Minibinder designs against TusB

The target is protein TusB: MLHTLHRSPWLTDFAALLRLLSEGDELLLLQDGVTAAVDGNRYLESLRNAPIKVYALNEDLIARGLTGQISNDIILIDYTDFVRLTVKHPSQMAW

The starting minibinder is: MSALEQLRIYTEIFTKAIEKAIQELLEAPSGKKREEIVEELTKMIETFAKITKELLEEIKKEAQ

This is the structural model for those sequences.
């Protein structure tokens, strides 16, 4: 399953997101959700312990002026990569 | 996040990815590379159509 975070992690049920993550799932940060990728963020520590890859849409980071502040653990992607991830997974869940 | 807002976001992203793929197809130098782009573009359109249908059904249920 591809999980997508659209809102800042403090505005969503992040604990529920973490409970639903299974091996083989992936998380994609977009819109305001890219703020979870900022280095030193407490939500980032929880994601590091999860058995999944985390991606962030670079265009949304640029729009928010965050590109220099992103953890090395986050994989930066463009629109084409976003679509490839959506194609890869049979289902999606928005947060 | 509502199904309508999700549809708006997915439409924006898929439109941009499709436009980029079409531009790459216009610039492709050989038949093999062109075939690869056409196959990827087909998958994008199929996935977009699937997601769009699912979100529209959710919107329709919410309106009832």
């Amino acid at each position: 399953m591809l999980h997508t975070l659209h809102r800042s992690p403090w505005l969503t049920d992040f604990a529920a997101l973490l409970r639903l993550l299974s091996e083989g799932d992936e998380l994609l940060l977009l819109q305001d959700g890219v703020t979870a990728a900022v280095d030193g963020n407490r939500y980032l520590e929880s994601l590091r312990n999860a058995p999944i890859k985390v991606y962030a849409l670079n265009e949304d980071l640029i729009a928010r002026g965050l590109t220099g502040q992103i953890s090395n653990d986050i994989i930066l992607i463009d629109y084409t990569d976003f679509v490839r991830l959506t194609v890869k997974h049979p289902s999606q869940m928005a947060w | 996040m509502s199904a309508l807002e999700q549809l708006r976001i997915y439409t924006e992203i898929f439109t941009k990815a499709i436009e980029k793929a079409i531009q790459e197809l216009l610039e492709a130098p050989s038949g093999k590379k062109r075939e690869e782009i056409v196959e990827e573009l087909t998958k994008m359109i199929e996935t977009f159509a699937k997601i769009t249908k699912e979100l529209l059904e959710e919107i329709k249920k919410e309106a009832q």

All structures and shifts in binding described here are computed predictions rather than measurements.

1. The I9S change is predicted to help a great deal. Ile9, on the binder's first helix, only rests against target Gln31. Ser9 hydrogen-bonds to target His6 and Gln31, lies against His6 and adds a backbone hydrogen bond with Gln31, so a small hydroxyl group probably suits this polar spot better than a branched hydrocarbon. Elsewhere, binder Met1 gains target Ala94 and Trp95, while binder Phe14 leaves target Val83 and Thr86. This becomes the working design.

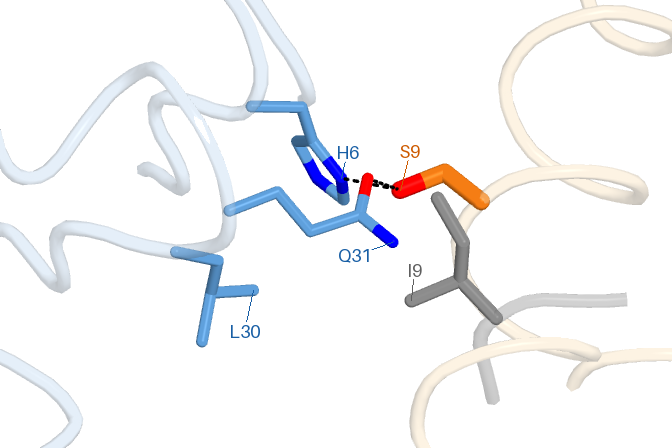
I9S is shown near target His6, Leu30 and Gln31, with the old side chain gray, the new one orange and target residues blue. Dashes in these pictures mark polar contacts in a single prediction; a bond that most other predictions lack is treated as absent in the text.

2. With E5R+S9W+M44K, predicted binding suffers, and the binder sits differently. Its Trp9 only grazes target Gly40, and its Arg5 lies near the like charge of target Arg42. On the second helix, Lys44 trades methionine's packing against target Tyr79 and Val83 for hydrogen bonds to target Gln69 and the Gly65 backbone. Losing the Ser9 bonds is a plausible cause, but any of the changes could contribute. None is kept.

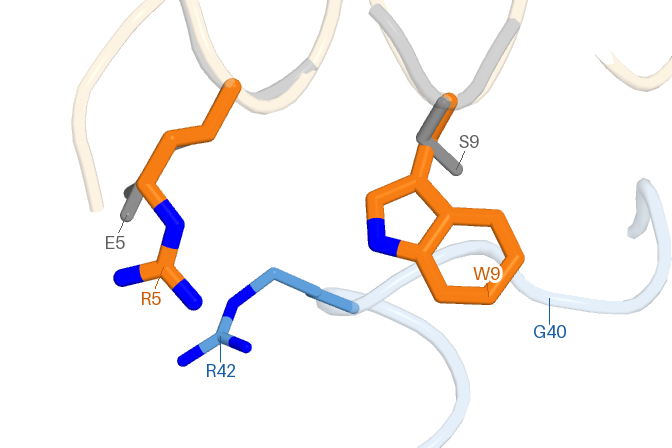
S9W and E5R are shown near target Gly40 and Arg42, with the old binder laid onto the new pose.

3. For the binder carrying E12S, the modelled association is disfavored relative to the working design. Glu12, on the binder's first helix, hydrogen-bonds to target Gln31, whereas serine hardly reaches it. The shorter side chain seems unable to span the gap, and new packing between binder Lys16 and target Tyr79 does not appear to compensate. Glu12 stays.

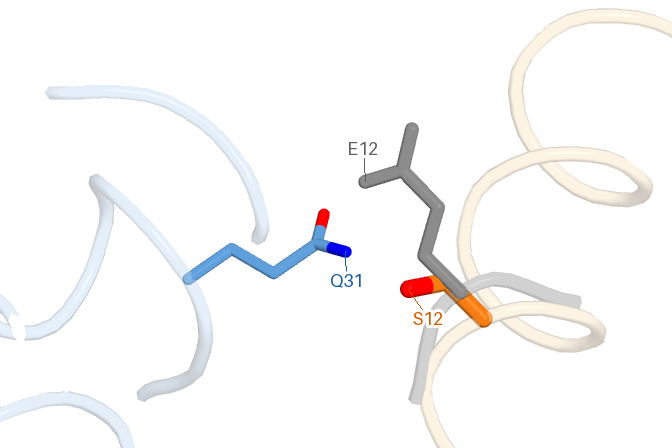
E12S is shown beside target Gln31.

4. The E5R+I51A change is predicted to hurt badly and is dropped. The binder can no longer be placed reliably on the target. Neither its Glu5 nor its Ile51 has a lasting target contact in the working design, so the contacts do not explain the result. Ile51 might support the packing between the binder's helices, but its effect cannot be separated from that of E5R.

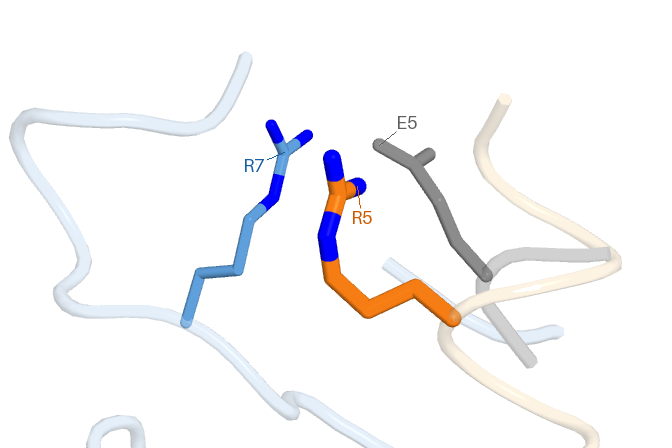
E5R is shown with target Arg7.

5. With A17G, computed binding improves, and the change joins the working design. Ala17, on the binder's first helix, packs against target Tyr79, which glycine only brushes. Binder Met1 gains a backbone-to-backbone hydrogen bond with target Ala94, while binder Tyr10 loses its bond to target Gln92 and binder Met44 leaves Tyr79. Glycine usually costs helix stability, but removing the methyl group may let this helix settle differently beside the aromatic ring.

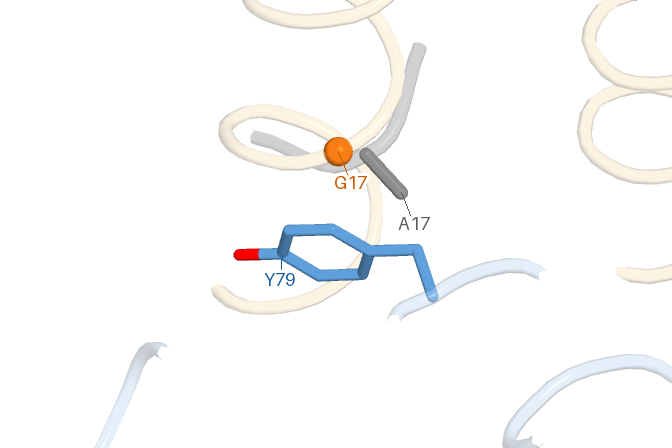
A17G is shown beside target Tyr79.

6. For the binder carrying E12Q, the predicted association is on par with the working design, which keeps Glu12. Glutamine has about the same reach as glutamate and also hydrogen-bonds to target Gln31. Together with E12S, this suggests that length and hydrogen bonding matter more here than negative charge.

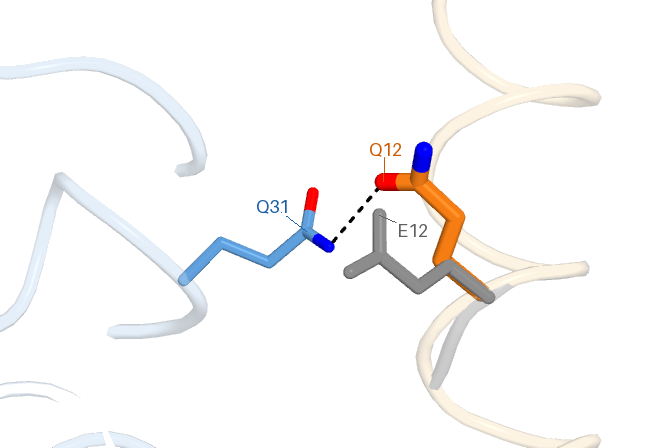
E12Q is shown beside target Gln31.

7. The S9Y+Y10M change is expected to hurt severely and is not kept. In the working design, Ser9 bonds to target His6 and Gln31, and binder Tyr10 lies against target His6 and Phe82. The new design has no dependable placement. A tyrosine ring may be too bulky for the space serine occupies, although removing the neighboring ring could also matter.

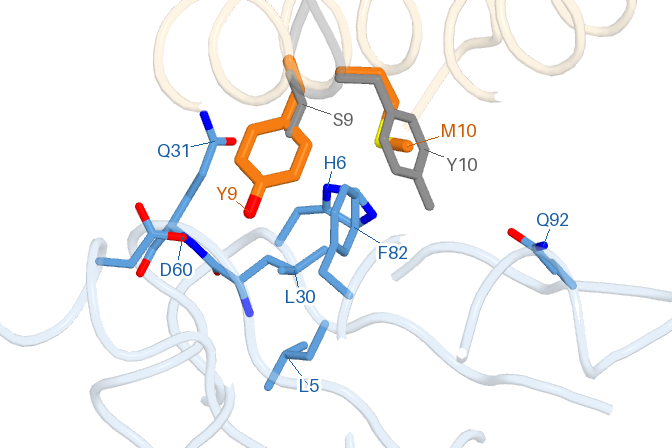
S9Y+Y10M is laid onto the earlier pose, among target residues including His6, Gln31 and Phe82.

8. With Q6Y+K20H+E40A, predicted binding suffers greatly, and the working design stands. Beforehand, binder Gln6 touches target Ala94, binder Lys20 forms a salt bridge with target Glu59 and lies along target Tyr79, and binder Glu40 meets target Thr80. Afterward, the binder's position is uncertain. Histidine, shorter and mostly uncharged, is unlikely to preserve the salt bridge, but no single change can be blamed.

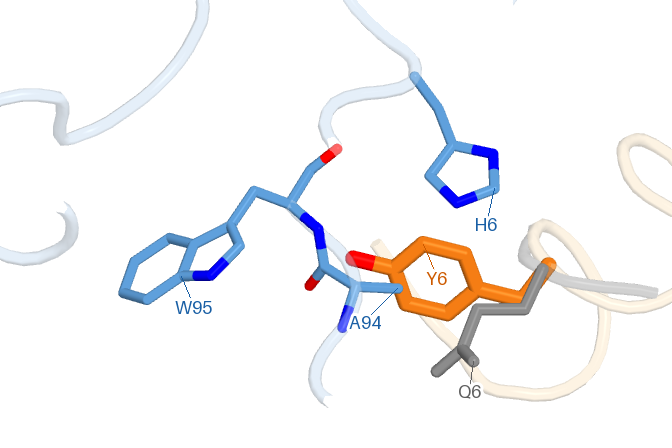
Q6Y is laid onto the earlier pose, near target His6, Ala94 and Trp95.

9. For the binder carrying M44F, the modelled association is strongly disfavored, so Met44 stays. Methionine touches target Val83, while phenylalanine spreads across Phe82, Val83 and Thr86 of the same target helix. However, binder Tyr10 shifts from target Phe82 to Ala94, and binder Met1 loses its packing and backbone bond with Ala94. The ring may fit locally while unsettling the rest of this design's interface.

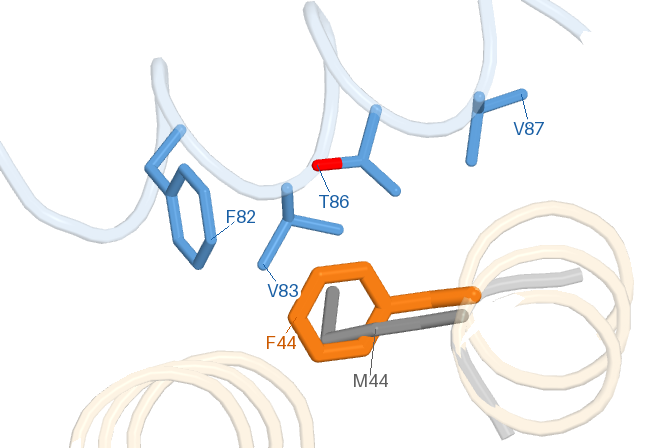
M44F is shown by target Phe82, Val83, Thr86 and Val87, with the old binder laid onto the new pose.

10. The M1R+K16E+E40N change is predicted to hurt a great deal and is discarded. The binder adopts another pose. Its Met1 packs against target His6, Ala94 and Trp95, but Arg1 finds no stable partner. Binder Glu16 lacks even lysine's light touch on target Tyr79, and binder position 40 leaves target Thr80 to skim Gly65. Putting a charge where methionine meets a largely nonpolar patch may be part of the cost.

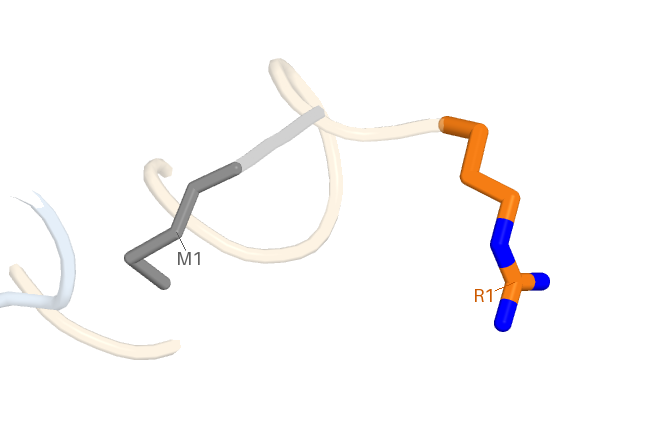
M1R is shown with the old binder laid onto the new pose and no target residue close enough to draw.

11. With T47I, computed binding suffers heavily, and the change is set aside. Thr47, on the binder's second helix, touches target Val83, and isoleucine extends that contact to target Thr86 and Val87. A nonpolar side chain looks suited to these valines, so the local contacts do not explain the drop. The backbone bond between binder Met1 and target Ala94 disappears, perhaps reflecting a small shift in seating.

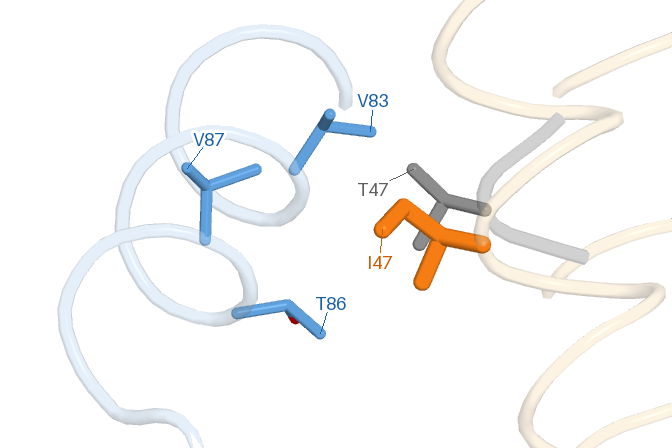
T47I is shown by target Val83, Thr86 and Val87.

12. For the binder carrying Y10Q, the predicted association is far less favorable than for the working design, which retains Tyr10. The tyrosine packs against target His6 and Phe82, and with glutamine no reliable arrangement emerges. In this design, the ring seems to supply packing that a flexible amide cannot replace on its own.

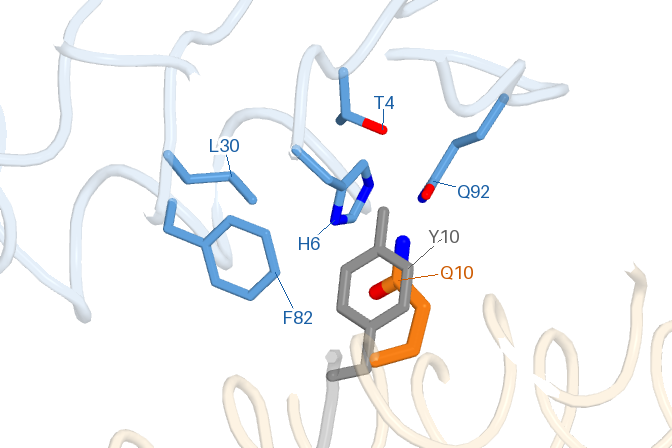
Y10Q is shown among target residues including His6, Phe82 and Gln92.

13. The I13M change is expected to hurt sharply, so Ile13 remains. From the binder's first helix, isoleucine contacts target Leu30, Gln31 and Phe82. Methionine gives up Gln31 and reaches on to target Leu57 and Tyr79. Binder Phe14 and Lys16 gain contacts, but binder Lys20 loses its salt bridge to target Glu59, and binder Met1 its backbone bond to target Ala94. The compact, branched side chain probably seats the helix better.

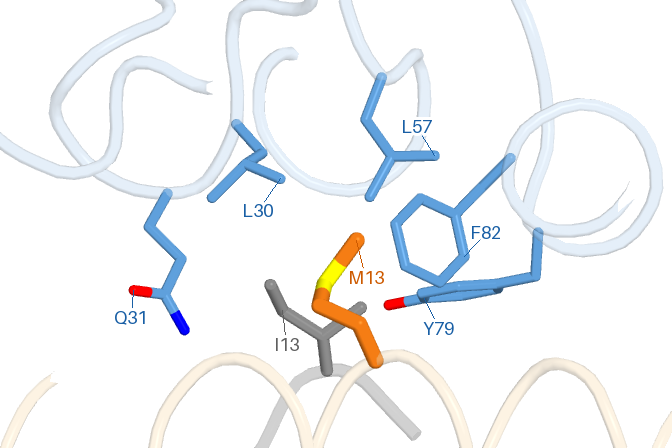
I13M is shown among target Leu30, Gln31, Leu57, Tyr79 and Phe82.

14. With K43E, predicted binding is essentially unaffected, and the change is not adopted. Lys43, on the binder's second helix, makes only glancing contact with target Val83, while glutamate packs against it. Neither forms a salt bridge with the target, which may be why reversing the charge matters so little.

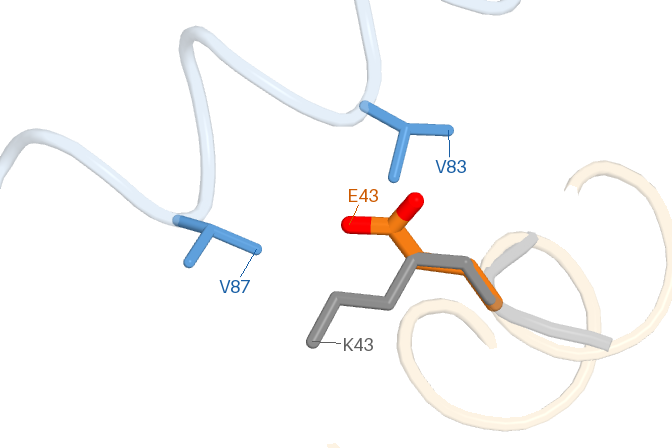
K43E is shown by target Val83 and Val87.

15. For the binder carrying M44F+T47I+T52I, the modelled association is favored over the working design, which it replaces. Binder Met44 and Thr47 both lean on target Val83. Now Phe44 covers target Phe82, Val83, Thr86 and Val87, and Ile47 joins it on Thr86 and Val87. Binder Phe14 regains Thr86, and binder Tyr10 moves from Phe82 to target Ala94. Binder position 52 has no persistent target contact before or after. Since M44F and T47I each fare much worse alone, the gain seems to depend on the combination. The larger side chains may fit only together, or Ile52 may act within the binder.

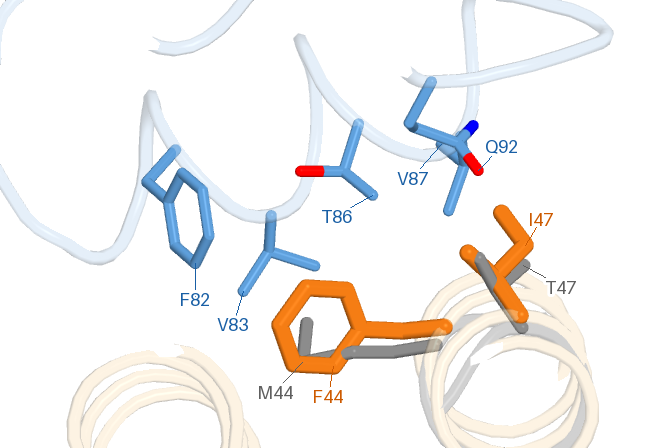
M44F and T47I are shown by target Phe82, Val83, Thr86, Val87 and Gln92, with the old binder laid onto the new pose.

16. The Y10Q+F14Y change is predicted to help and is carried forward. Binder Gln10 keeps tyrosine's contact with target His6 but not Ala94. Binder Tyr14 keeps phenylalanine's contact with target Thr86 and adds Phe82, while binder Ser9 recovers its backbone bond with target Gln31. The contrast with design 12 may arise because binder Phe44 and Tyr14 now cover Phe82, making a ring at position 10 dispensable. Neither change is tested alone in this background.

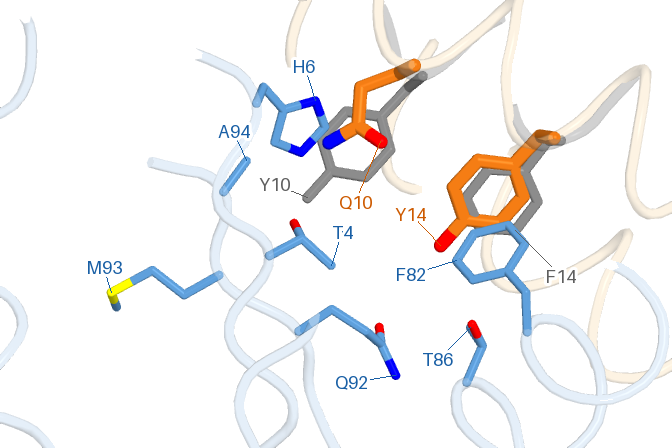
Y10Q+F14Y is shown among target residues including His6, Phe82, Thr86 and Ala94.

17. With K16Q, computed binding suffers greatly, and Lys16 is retained. In the working design, this first-helix lysine forms a salt bridge with target Glu59 and lies along target Tyr79. Glutamine instead hydrogen-bonds to target Gln31 and Tyr79. Binder Ser9 loses its backbone bond, and binder Lys20 and Glu24 stop packing against target Thr80. Neutral hydrogen bonds appear to be a poor substitute for the charge pair.

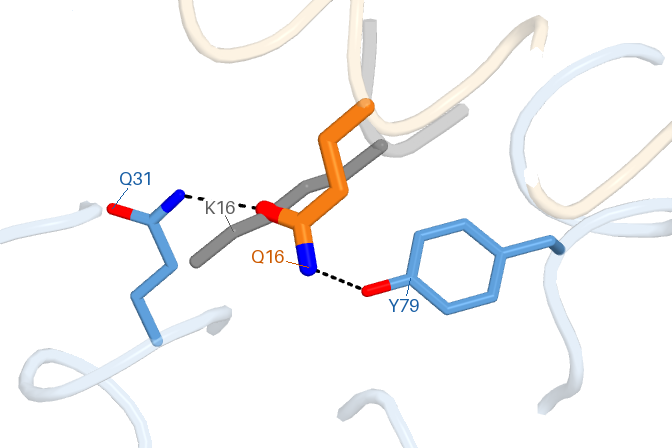
K16Q is shown by target Gln31 and Tyr79, with the old binder laid onto the new pose.

18. For the binder carrying I13T+K16R+I47L, the predicted association is strongly disfavored, and the working design is unchanged. Binder Thr13 hydrogen-bonds to target Gln31 and still meets Phe82, but lacks isoleucine's contact with target Leu30. Binder Arg16 stays on target Tyr79 yet, despite its charge, makes no salt bridge to target Glu59. Binder Leu47 keeps target Thr86 and Gln92 but misses Val87. Each loss could contribute, suggesting that shape matters even between similar side chains.

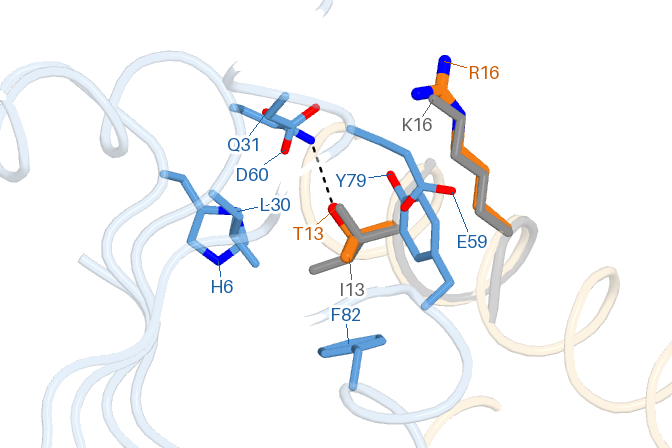
I13T and K16R are shown among target residues including Leu30, Gln31, Glu59, Tyr79 and Phe82.

The best overall is design 16, which carries I9S+Y10Q+F14Y+A17G+M44F+T47I+T52I. It has a confidently modelled interface and is predicted to bind far better than the starting design.

Its sequence is: MSALEQLRSQTEIYTKGIEKAIQELLEAPSGKKREEIVEELTKFIEIFAKIIKELLEEIKKEAQ

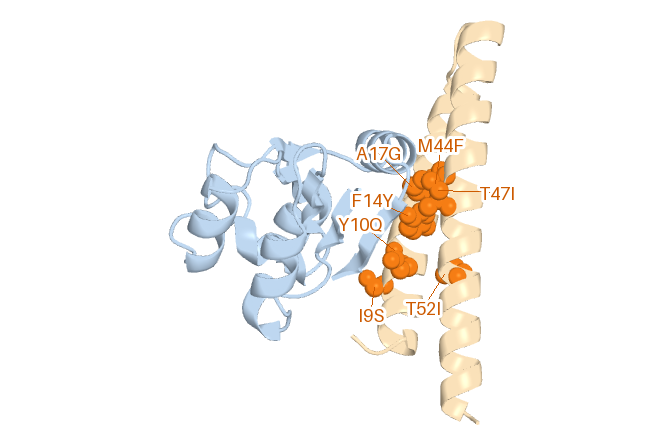
The final complex is shown with the target pale blue, the binder pale orange and the side chains that differ from the start as orange spheres.

Against TusB, the predictions favor a binder that pairs well-placed polar contacts with fitted nonpolar packing. On the first helix, they favor a small hydrogen-bonding serine at position 9 for target His6 and Gln31, a branched isoleucine at 13 for target Leu30 and Phe82, and lysine at 16 for target Glu59 and Tyr79. Glycine is preferred to alanine at binder position 17, and glutamate or glutamine to serine at 12. Binder Met1 and Gln10 add packing around target His6.

Across target Phe82, Val83, Thr86 and Val87, the predictions favor aromatic side chains at binder positions 14 and 44 with isoleucine at 47, flanked by a salt bridge from binder Glu40 to target Arg84. Binder position 43 tolerates either charge where tested. Some changes are favored only as sets, namely M44F+T47I+T52I and, on top of it, Y10Q+F14Y.

The predictions argue against enlarging binder position 44 or 47 alone, replacing Ile13 with methionine, neutralizing Lys16, or removing the ring at 10 before other rings cover target Phe82. Bulky rings at binder position 9 and arginine at 1 or 5 also look unfavorable, though they appear only alongside other changes. Extra contact at one position is no guarantee of better predicted binding when contacts elsewhere give way.